Our target is the protein component of ribonuclease P from Alphaproteobacteria, part of the enzyme that trims precursor tRNAs. The site combines a helical face, a neighboring strand and a loop near the C terminus.

Here is the target: MAEVAMAEPQRTSPERAEPQRKDGSSLARLKRRADFLRVAGVRRKWVTPGVMLQVANAQPDAQQAGPDGTTIQIGFTASRKVGNAVVRNRAIRRLKAVVDEVMPLYAKPGLDYVLIARRDTATRPYALLVEDLKLALRKTGALRADAPRTEGEAS

And here is our starting binder, a nanobody: QVQLVESGGGVVQAGGSLRLSCAASGSIGNIIVMAWYRQAPGNVRRLVAAIEVRTGSLNYEDSVRGRFTISRDNAENTVSLQMNSLKPEDTAIYYCNVWRRLPGSSGMAGSWGQGTQVTVSS

Backbone model:
């Protein structure tokens, strides 16, 4: 709960470079404190060395469910336990890169995801962060049925 | 939104080759992943090959590794699948799938093509 409330530091970060933008209402959802509290409250989560993942069903009237209905909403947060603002911003930047690599192929659409940085997120080898997220998707039941299979692993 | 047009499907004999192409248009900024999936009759749709735009990282289903090659062209808005040494079990509807970053957020949107039939006769 407290870590979801810390989503405010991301919006007040000294490195915030983007002004507020007017996009669809659904695109703003996982920036609001209420959205983070809702997802955390579902208690569908998994903790790895590099990231904690929380998962919830998407809100029923998601306007960003375009013509094909395959939208994924993702939020990021880092508590003060992770480090100072520089460390927290680095951790979030690294998780954003991991998400771009992993979520399109591995994550079920139609869910809301919150990635919570951990103490080691900023320094953990990138490839291990990738494997952390894949594991968390599997453990929360959010792995796509058509996700790539691990080389050498039976179906 | 994003529109995807697949081409290159058809009927071919076992051992033959086909090249699929997918052209993306519309709101195509910030593409993250371009991929091919296939769905054989009576089966679920499964990943065949994918390319991650930022790193060029490739992912292939084991059954097509060494026979199929995914690539992007210089325009980066077209993804192709070169399919060699085709087998009857490659018969399926092949779908182009593209993921992009939504503007002003950490969200993503995926778009699917209509599909193109590939039939490999023995």
């Amino acid at each position: 709960m407290a870590e979801v409330a810390m989503a405010e530091p991301q919006r007040t970060s000294p490195e915030r470079a983007e002004p507020q933008r007017k996009d669809g209402s659904s695109l703003a959802r996982l920036k609001r404190r209420a959205d983070f509290l809702r997802v955390a409250g579902v208690r569908r989560k998994w903790v790895t060395p590099g990231v904690m993942l929380q998962v919830a069903n998407a809100q029923p009237d998601a306007q960003q469910a375009g013509p094909d209905g395959t939208t994924i909403q993702i939020g990021f947060t880092a508590s003060r336990k992770v480090g100072n603002a520089v460390v927290r911003n680095r951790a979030i930047r690294r998780l954003k890169a991991v998400v771009d690599e992993v979520m399109p192929l591995y994550a079920k659409p139609g869910l809301d995801y919150v990635l919570i940085a951990r103490r080691d997120t900023a320094t953990r080898p990138y490839a291990l962060l990738v494997e952390d997220l894949k594991l968390a998707l599997r453990k929360t039941g959010a792995l796509r049925a058509d996700a790539p299979r691990t080389e050498g692993e039976a179906s | 939104q994003v529109q995807l047009v697949e081409s290159g499907g058809g009927v071919v004999q076992a051992g033959g080759s086909l090249r699929l192409s997918c052209a993306a248009s519309g709101s195509i900024g910030n593409i993250i992943v371009m991929a091919w999936y296939r769905q054989a009759p009576g089966n679920v749709r499964r990943l065949v090959a994918a390319i991650e735009v930022r790193t060029g990282s490739l992912n292939y289903e084991d059954s097509v590794r060494g026979r199929f090659t995914i690539s992007r062209d210089n325009a980066e808005n077209t993804v192709s699948l070169q399919m060699n040494s085709l087998k009857p079990e490659d018969t399926a509807i092949y779908y182009c799938n593209v993921w992009r970053r939504l503007p002003g957020s950490s969200g993503m949107a995926g778009s699917w093509g209509q599909g193109t039939q590939v039939t490999v006769s023995s």

Every structure and outcome here comes from prediction, and none from measurement. Numbering is sequential along each chain.

At the start, the binder's CDR3 pairs its backbone with target Thr70 and Ile72, while its Arg101 forms a salt bridge with target Asp100. CDR1 and CDR2 face the helix, and the framework meets the C-terminal loop.

We begin with S106F, in CDR3, where the binder's serine rests against target Ile74 and Phe76. This change is expected to weaken the complex. The binder docks differently, with the phenylalanine against target Tyr106, Lys134, Arg138 and Leu143, perhaps drawn to a competing patch.

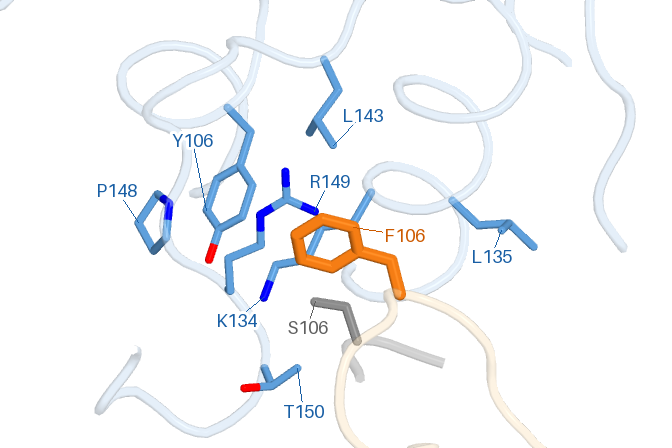
S106F near target Tyr106, Lys134 and Leu143, with the old binder laid onto the new pose, the old side chain gray, the new one orange and target residues blue. Each close-up shows one of several predicted models, with close polar atoms joined by dashes; some don't hold up in repeat predictions, and the text doesn't count them.

Next door is S105R, replacing a serine that touches target Leu27. Given this change, the binder is predicted to bind worse. Again the pose is different: the arginine lies against target Leu143 and hydrogen-bonds to the backbone of target Ala145 and Ala147. It also approaches target Arg149, whose like charge may count against it.

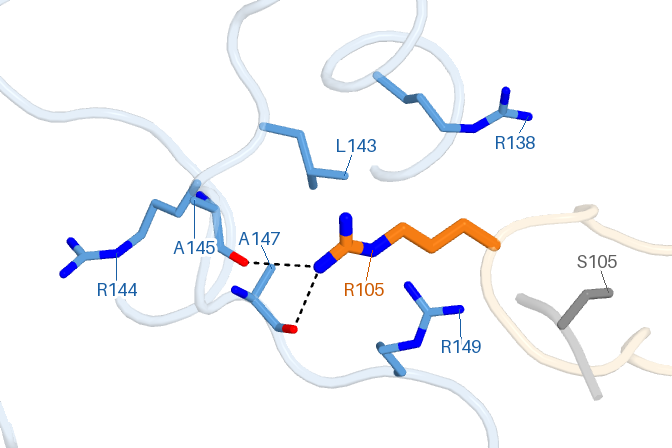
S105R near target Arg138, Leu143 and Arg149, with the old binder laid onto the new pose.

S106L returns to the serine beside target Ile74 and Phe76. In prediction, this variant falls far below the running best. The leucine meets target Lys134 and Leu143 in another docking arrangement, suggesting that the starting interface is easily displaced.

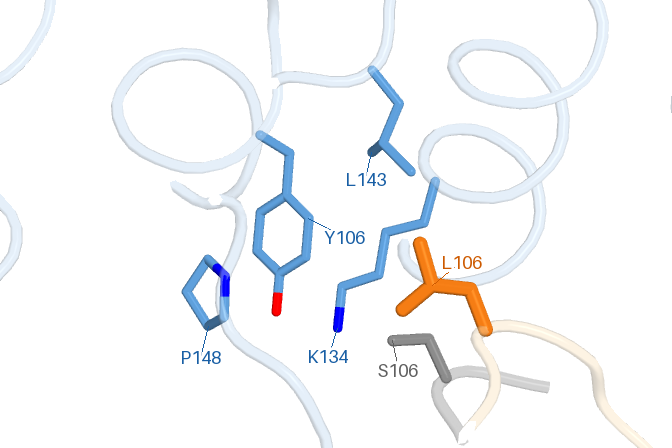
S106L near target Tyr106, Lys134 and Leu143, with the old binder laid onto the new pose.

Now take G110A. This CDR3 glycine makes a backbone-to-backbone hydrogen bond with target Thr70. The change is expected to weaken the complex greatly. That bond survives, but the pose shifts, and the losses include binder Tyr37's hydrogen bond to target Arg144. Even a methyl group may be hard to accommodate here.

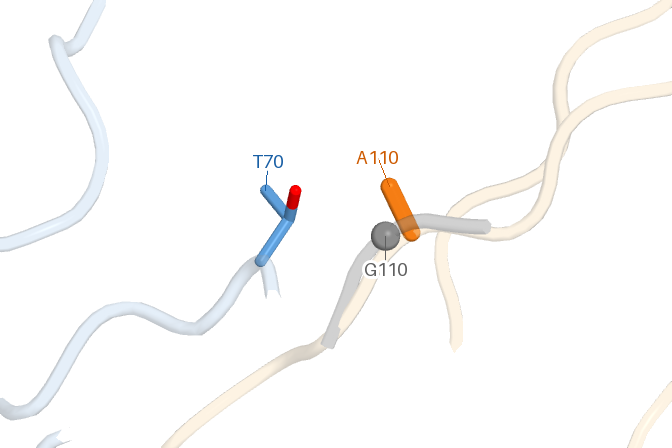
G110A beside target Thr70.

Over in CDR2, S57R replaces a serine with no consistent target contact. With this change, the binder is predicted to bind better. The arginine lies against target Glu101 and forms a salt bridge, plausibly because it has the reach and charge that serine lacks. We carry S57R forward in the running best.

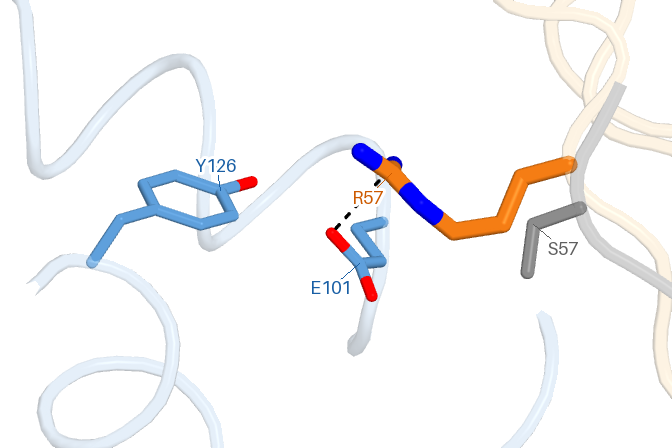
S57R with target Glu101 and Tyr126.

On that background comes S106F, again replacing the serine against target Ile74 and Phe76. This variant is predicted to perform about like the running best. The ring now sits on target Phe76 and Lys96. Perhaps the new salt bridge helps hold the pose, but the ring brings no clear gain, so serine stays.

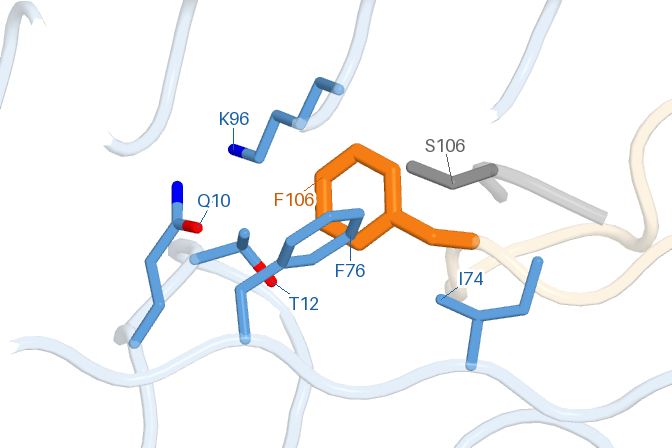
S106F with target Ile74, Phe76 and Lys96.

A50F enlarges a CDR2 alanine that touches target Leu105. The expected result is a weaker complex. Phenylalanine touches the same leucine, but the pose shifts, and binder Arg45 picks up a salt bridge with target Asp146. The ring may be too bulky for the original fit.

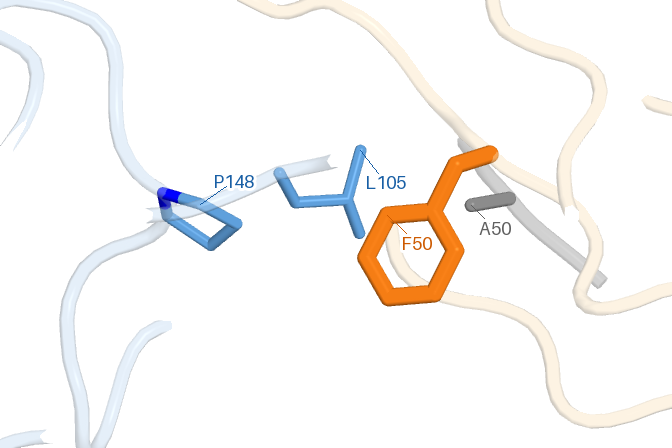
A50F with target Leu105 and Pro148.

L102Y changes a CDR3 leucine that only grazes target Gln73. Given tyrosine, the binder is expected to bind worse. The new side chain finds no lasting partner and the pose shifts, although binder Ser106 gains a hydrogen bond to the backbone of target Ile74. The contacts offer no clear explanation.

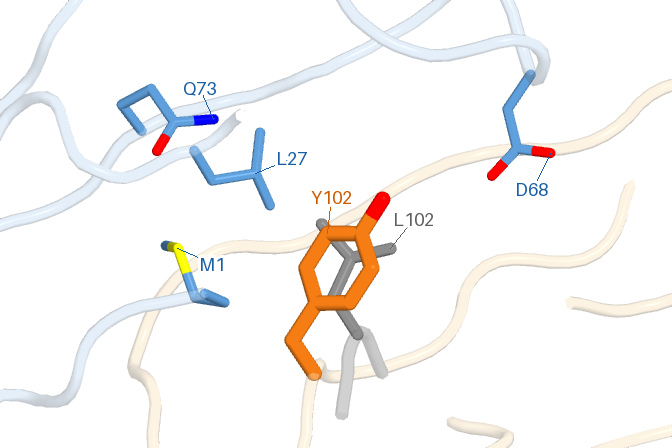
L102Y with target Leu27, Asp68 and Gln73.

S106G/G110D alters both the serine against target Ile74 and Phe76 and the glycine paired with target Thr70. The computed result is far below the running best. Binder Gly106 only brushes target Ile74, while binder Asp110 keeps the backbone pairing and adds hydrogen bonds to target Thr70. Lost packing, a looser loop or crowding could outweigh those bonds; we cannot separate the two changes.

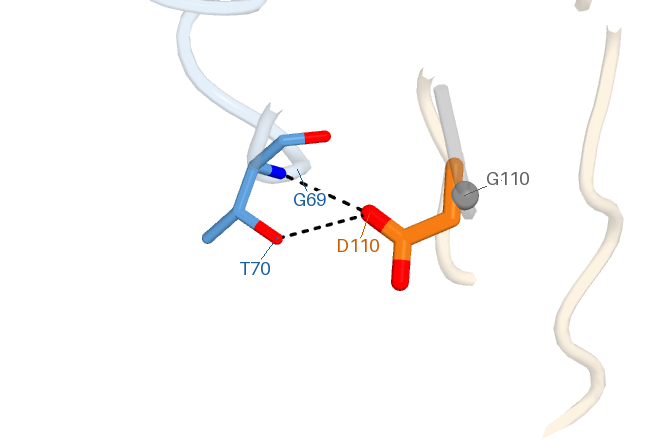
G110D with target Gly69 and Thr70.

R57G replaces the binder arginine that pairs with target Glu101. This is expected to weaken the complex. Glycine makes no stable contact, which supports the idea that the arginine earns its place by reaching that glutamate.

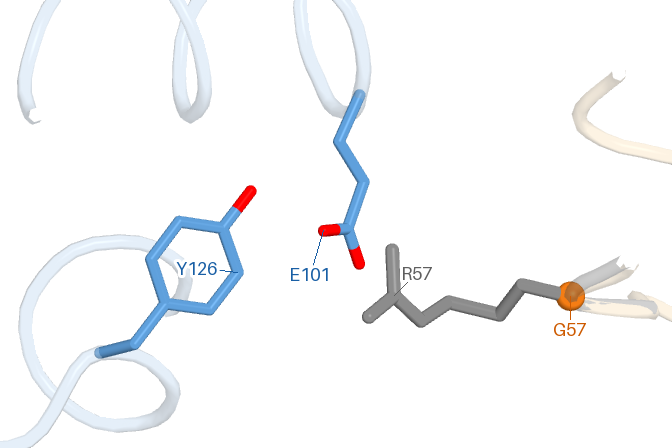
R57G with target Glu101 and Tyr126.

R100A shortens a CDR3 arginine that has no regular partner on the target. With alanine there, the binder is predicted to bind better. Alanine has no partner either, and binder Met108 actually loses contact with target Ile74, Val99 and Asp100. The contacts don't explain the gain, though an effect on loop shape is possible. R100A joins S57R in the running best.

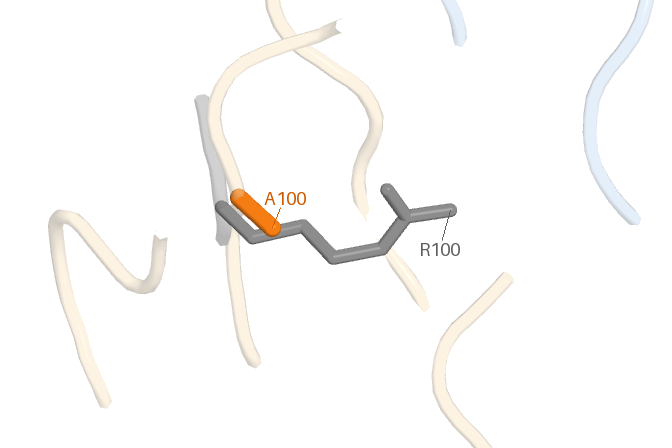
R100A, with no target residue close enough to be drawn.

With both in place, S106F again replaces the serine beside target Ile74 and Phe76. The modelled variant performs much like the running best. The ring contacts target Lys31, Phe76 and Lys96, while binder Arg46 comes near target Arg149. Repulsion there might offset the added packing, and the change is not kept.

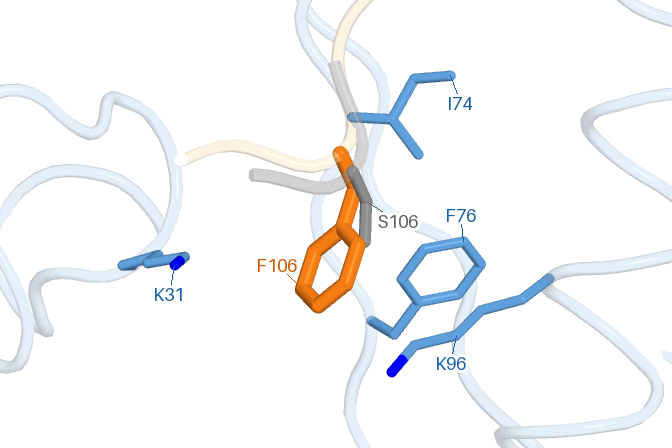
S106F with target Lys31, Ile74, Phe76 and Lys96.

A109G/G110F changes a CDR3 alanine that skims target Thr70 and Thr71, along with the glycine bonded to target Thr70. The pair is expected to weaken the complex severely. Binder Gly109 still makes only glancing contact, while binder Phe110 keeps the backbone pairing and leans on target Gly69, Thr70 and Pro109. Neither change is isolated, but the result fits a need for glycine's small size or backbone freedom at binder position 110.

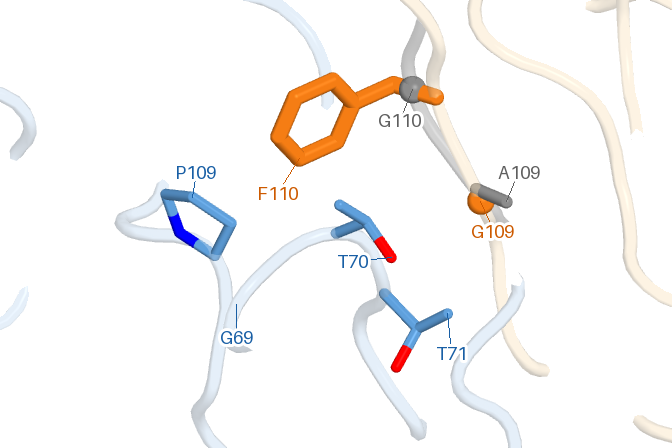
A109G/G110F with target Gly69, Thr70, Thr71 and Pro109.

Now consider E52L/S106F. The CDR2 glutamate sits close to target Glu101, another negative charge, and the serine touches target Ile74 and Phe76. Given both changes, the binder is expected to bind better. The leucine rests against target Glu101, the ring meets target Phe76 and Lys96, and the backbone of binder Gly104 gains a hydrogen bond to target Arg29. Relief of repulsion is a plausible reason, since S106F alone makes little difference on this background. But E52L is never tested alone, so credit goes to the pair, and both carry forward.

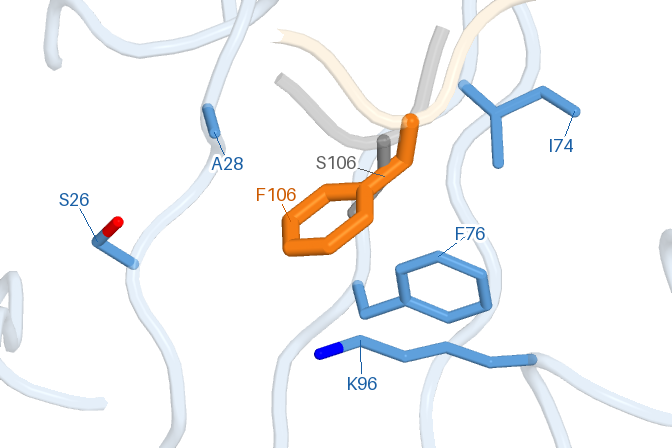
S106F with target Ile74, Phe76 and Lys96.

In L102Y/M108I, the old leucine lightly touches target Thr71, Ile72 and Gln73. The methionine pairs its backbone with target Ile72 and nestles among target Ile72, Met103 and Pro104. This variant is predicted to underperform the running best. Isoleucine preserves the methionine's contacts, but tyrosine again finds no firm partner and the pose shifts. That echoes L102Y alone, leaving the isoleucine's own effect uncertain.

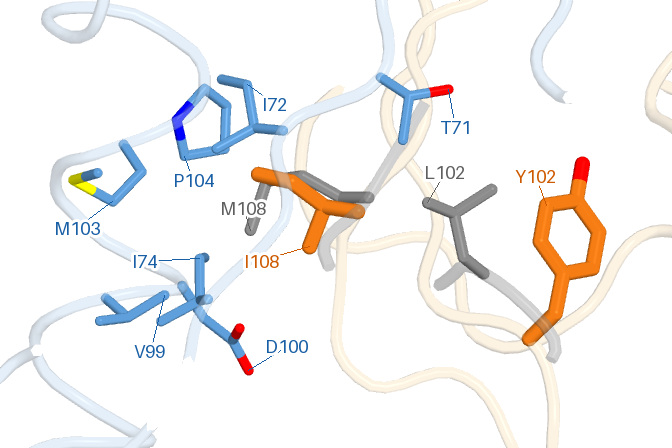
L102Y/M108I with target Ile72, Met103 and Pro104.

The overall best, then, carries E52L/S57R/R100A/S106F. It is predicted to bind far better than the start, with a confidently modelled interface.

Here is its sequence: QVQLVESGGGVVQAGGSLRLSCAASGSIGNIIVMAWYRQAPGNVRRLVAAILVRTGRLNYEDSVRGRFTISRDNAENTVSLQMNSLKPEDTAIYYCNVWARLPGSFGMAGSWGQGTQVTVSS

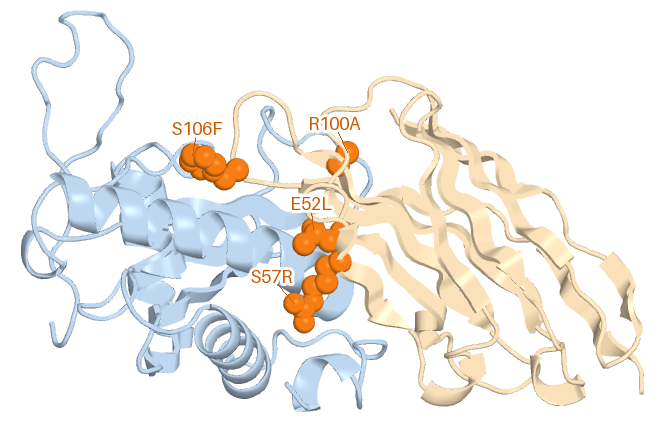
The whole final complex, with the target pale blue, the binder pale orange and the side chains that differ from the start as orange spheres.

So what does this target want? The predictions favor a CDR3 whose backbone pairs with target Ile72 and Thr70, through binder Met108 and Gly110. The large hydrophobic side chains of binder Trp99 and Met108 cover target Ile72 and Pro104, while framework Tyr37 and Leu47 meet the target's C-terminal loop.

At the helix, the predictions favor positive charge: binder Arg101 against target Asp100, and binder Arg57 against target Glu101. They also favor alanine at binder positions 50 and 100, and an uncharged leucine at 52 together with phenylalanine at 106.

On the binder, they disfavor replacing Gly110, a bulky ring at 50, tyrosine at 102 and, in the starting design, large side chains at 105 or 106. Throughout, a new contact is worth judging by what happens to the rest of the predicted interface.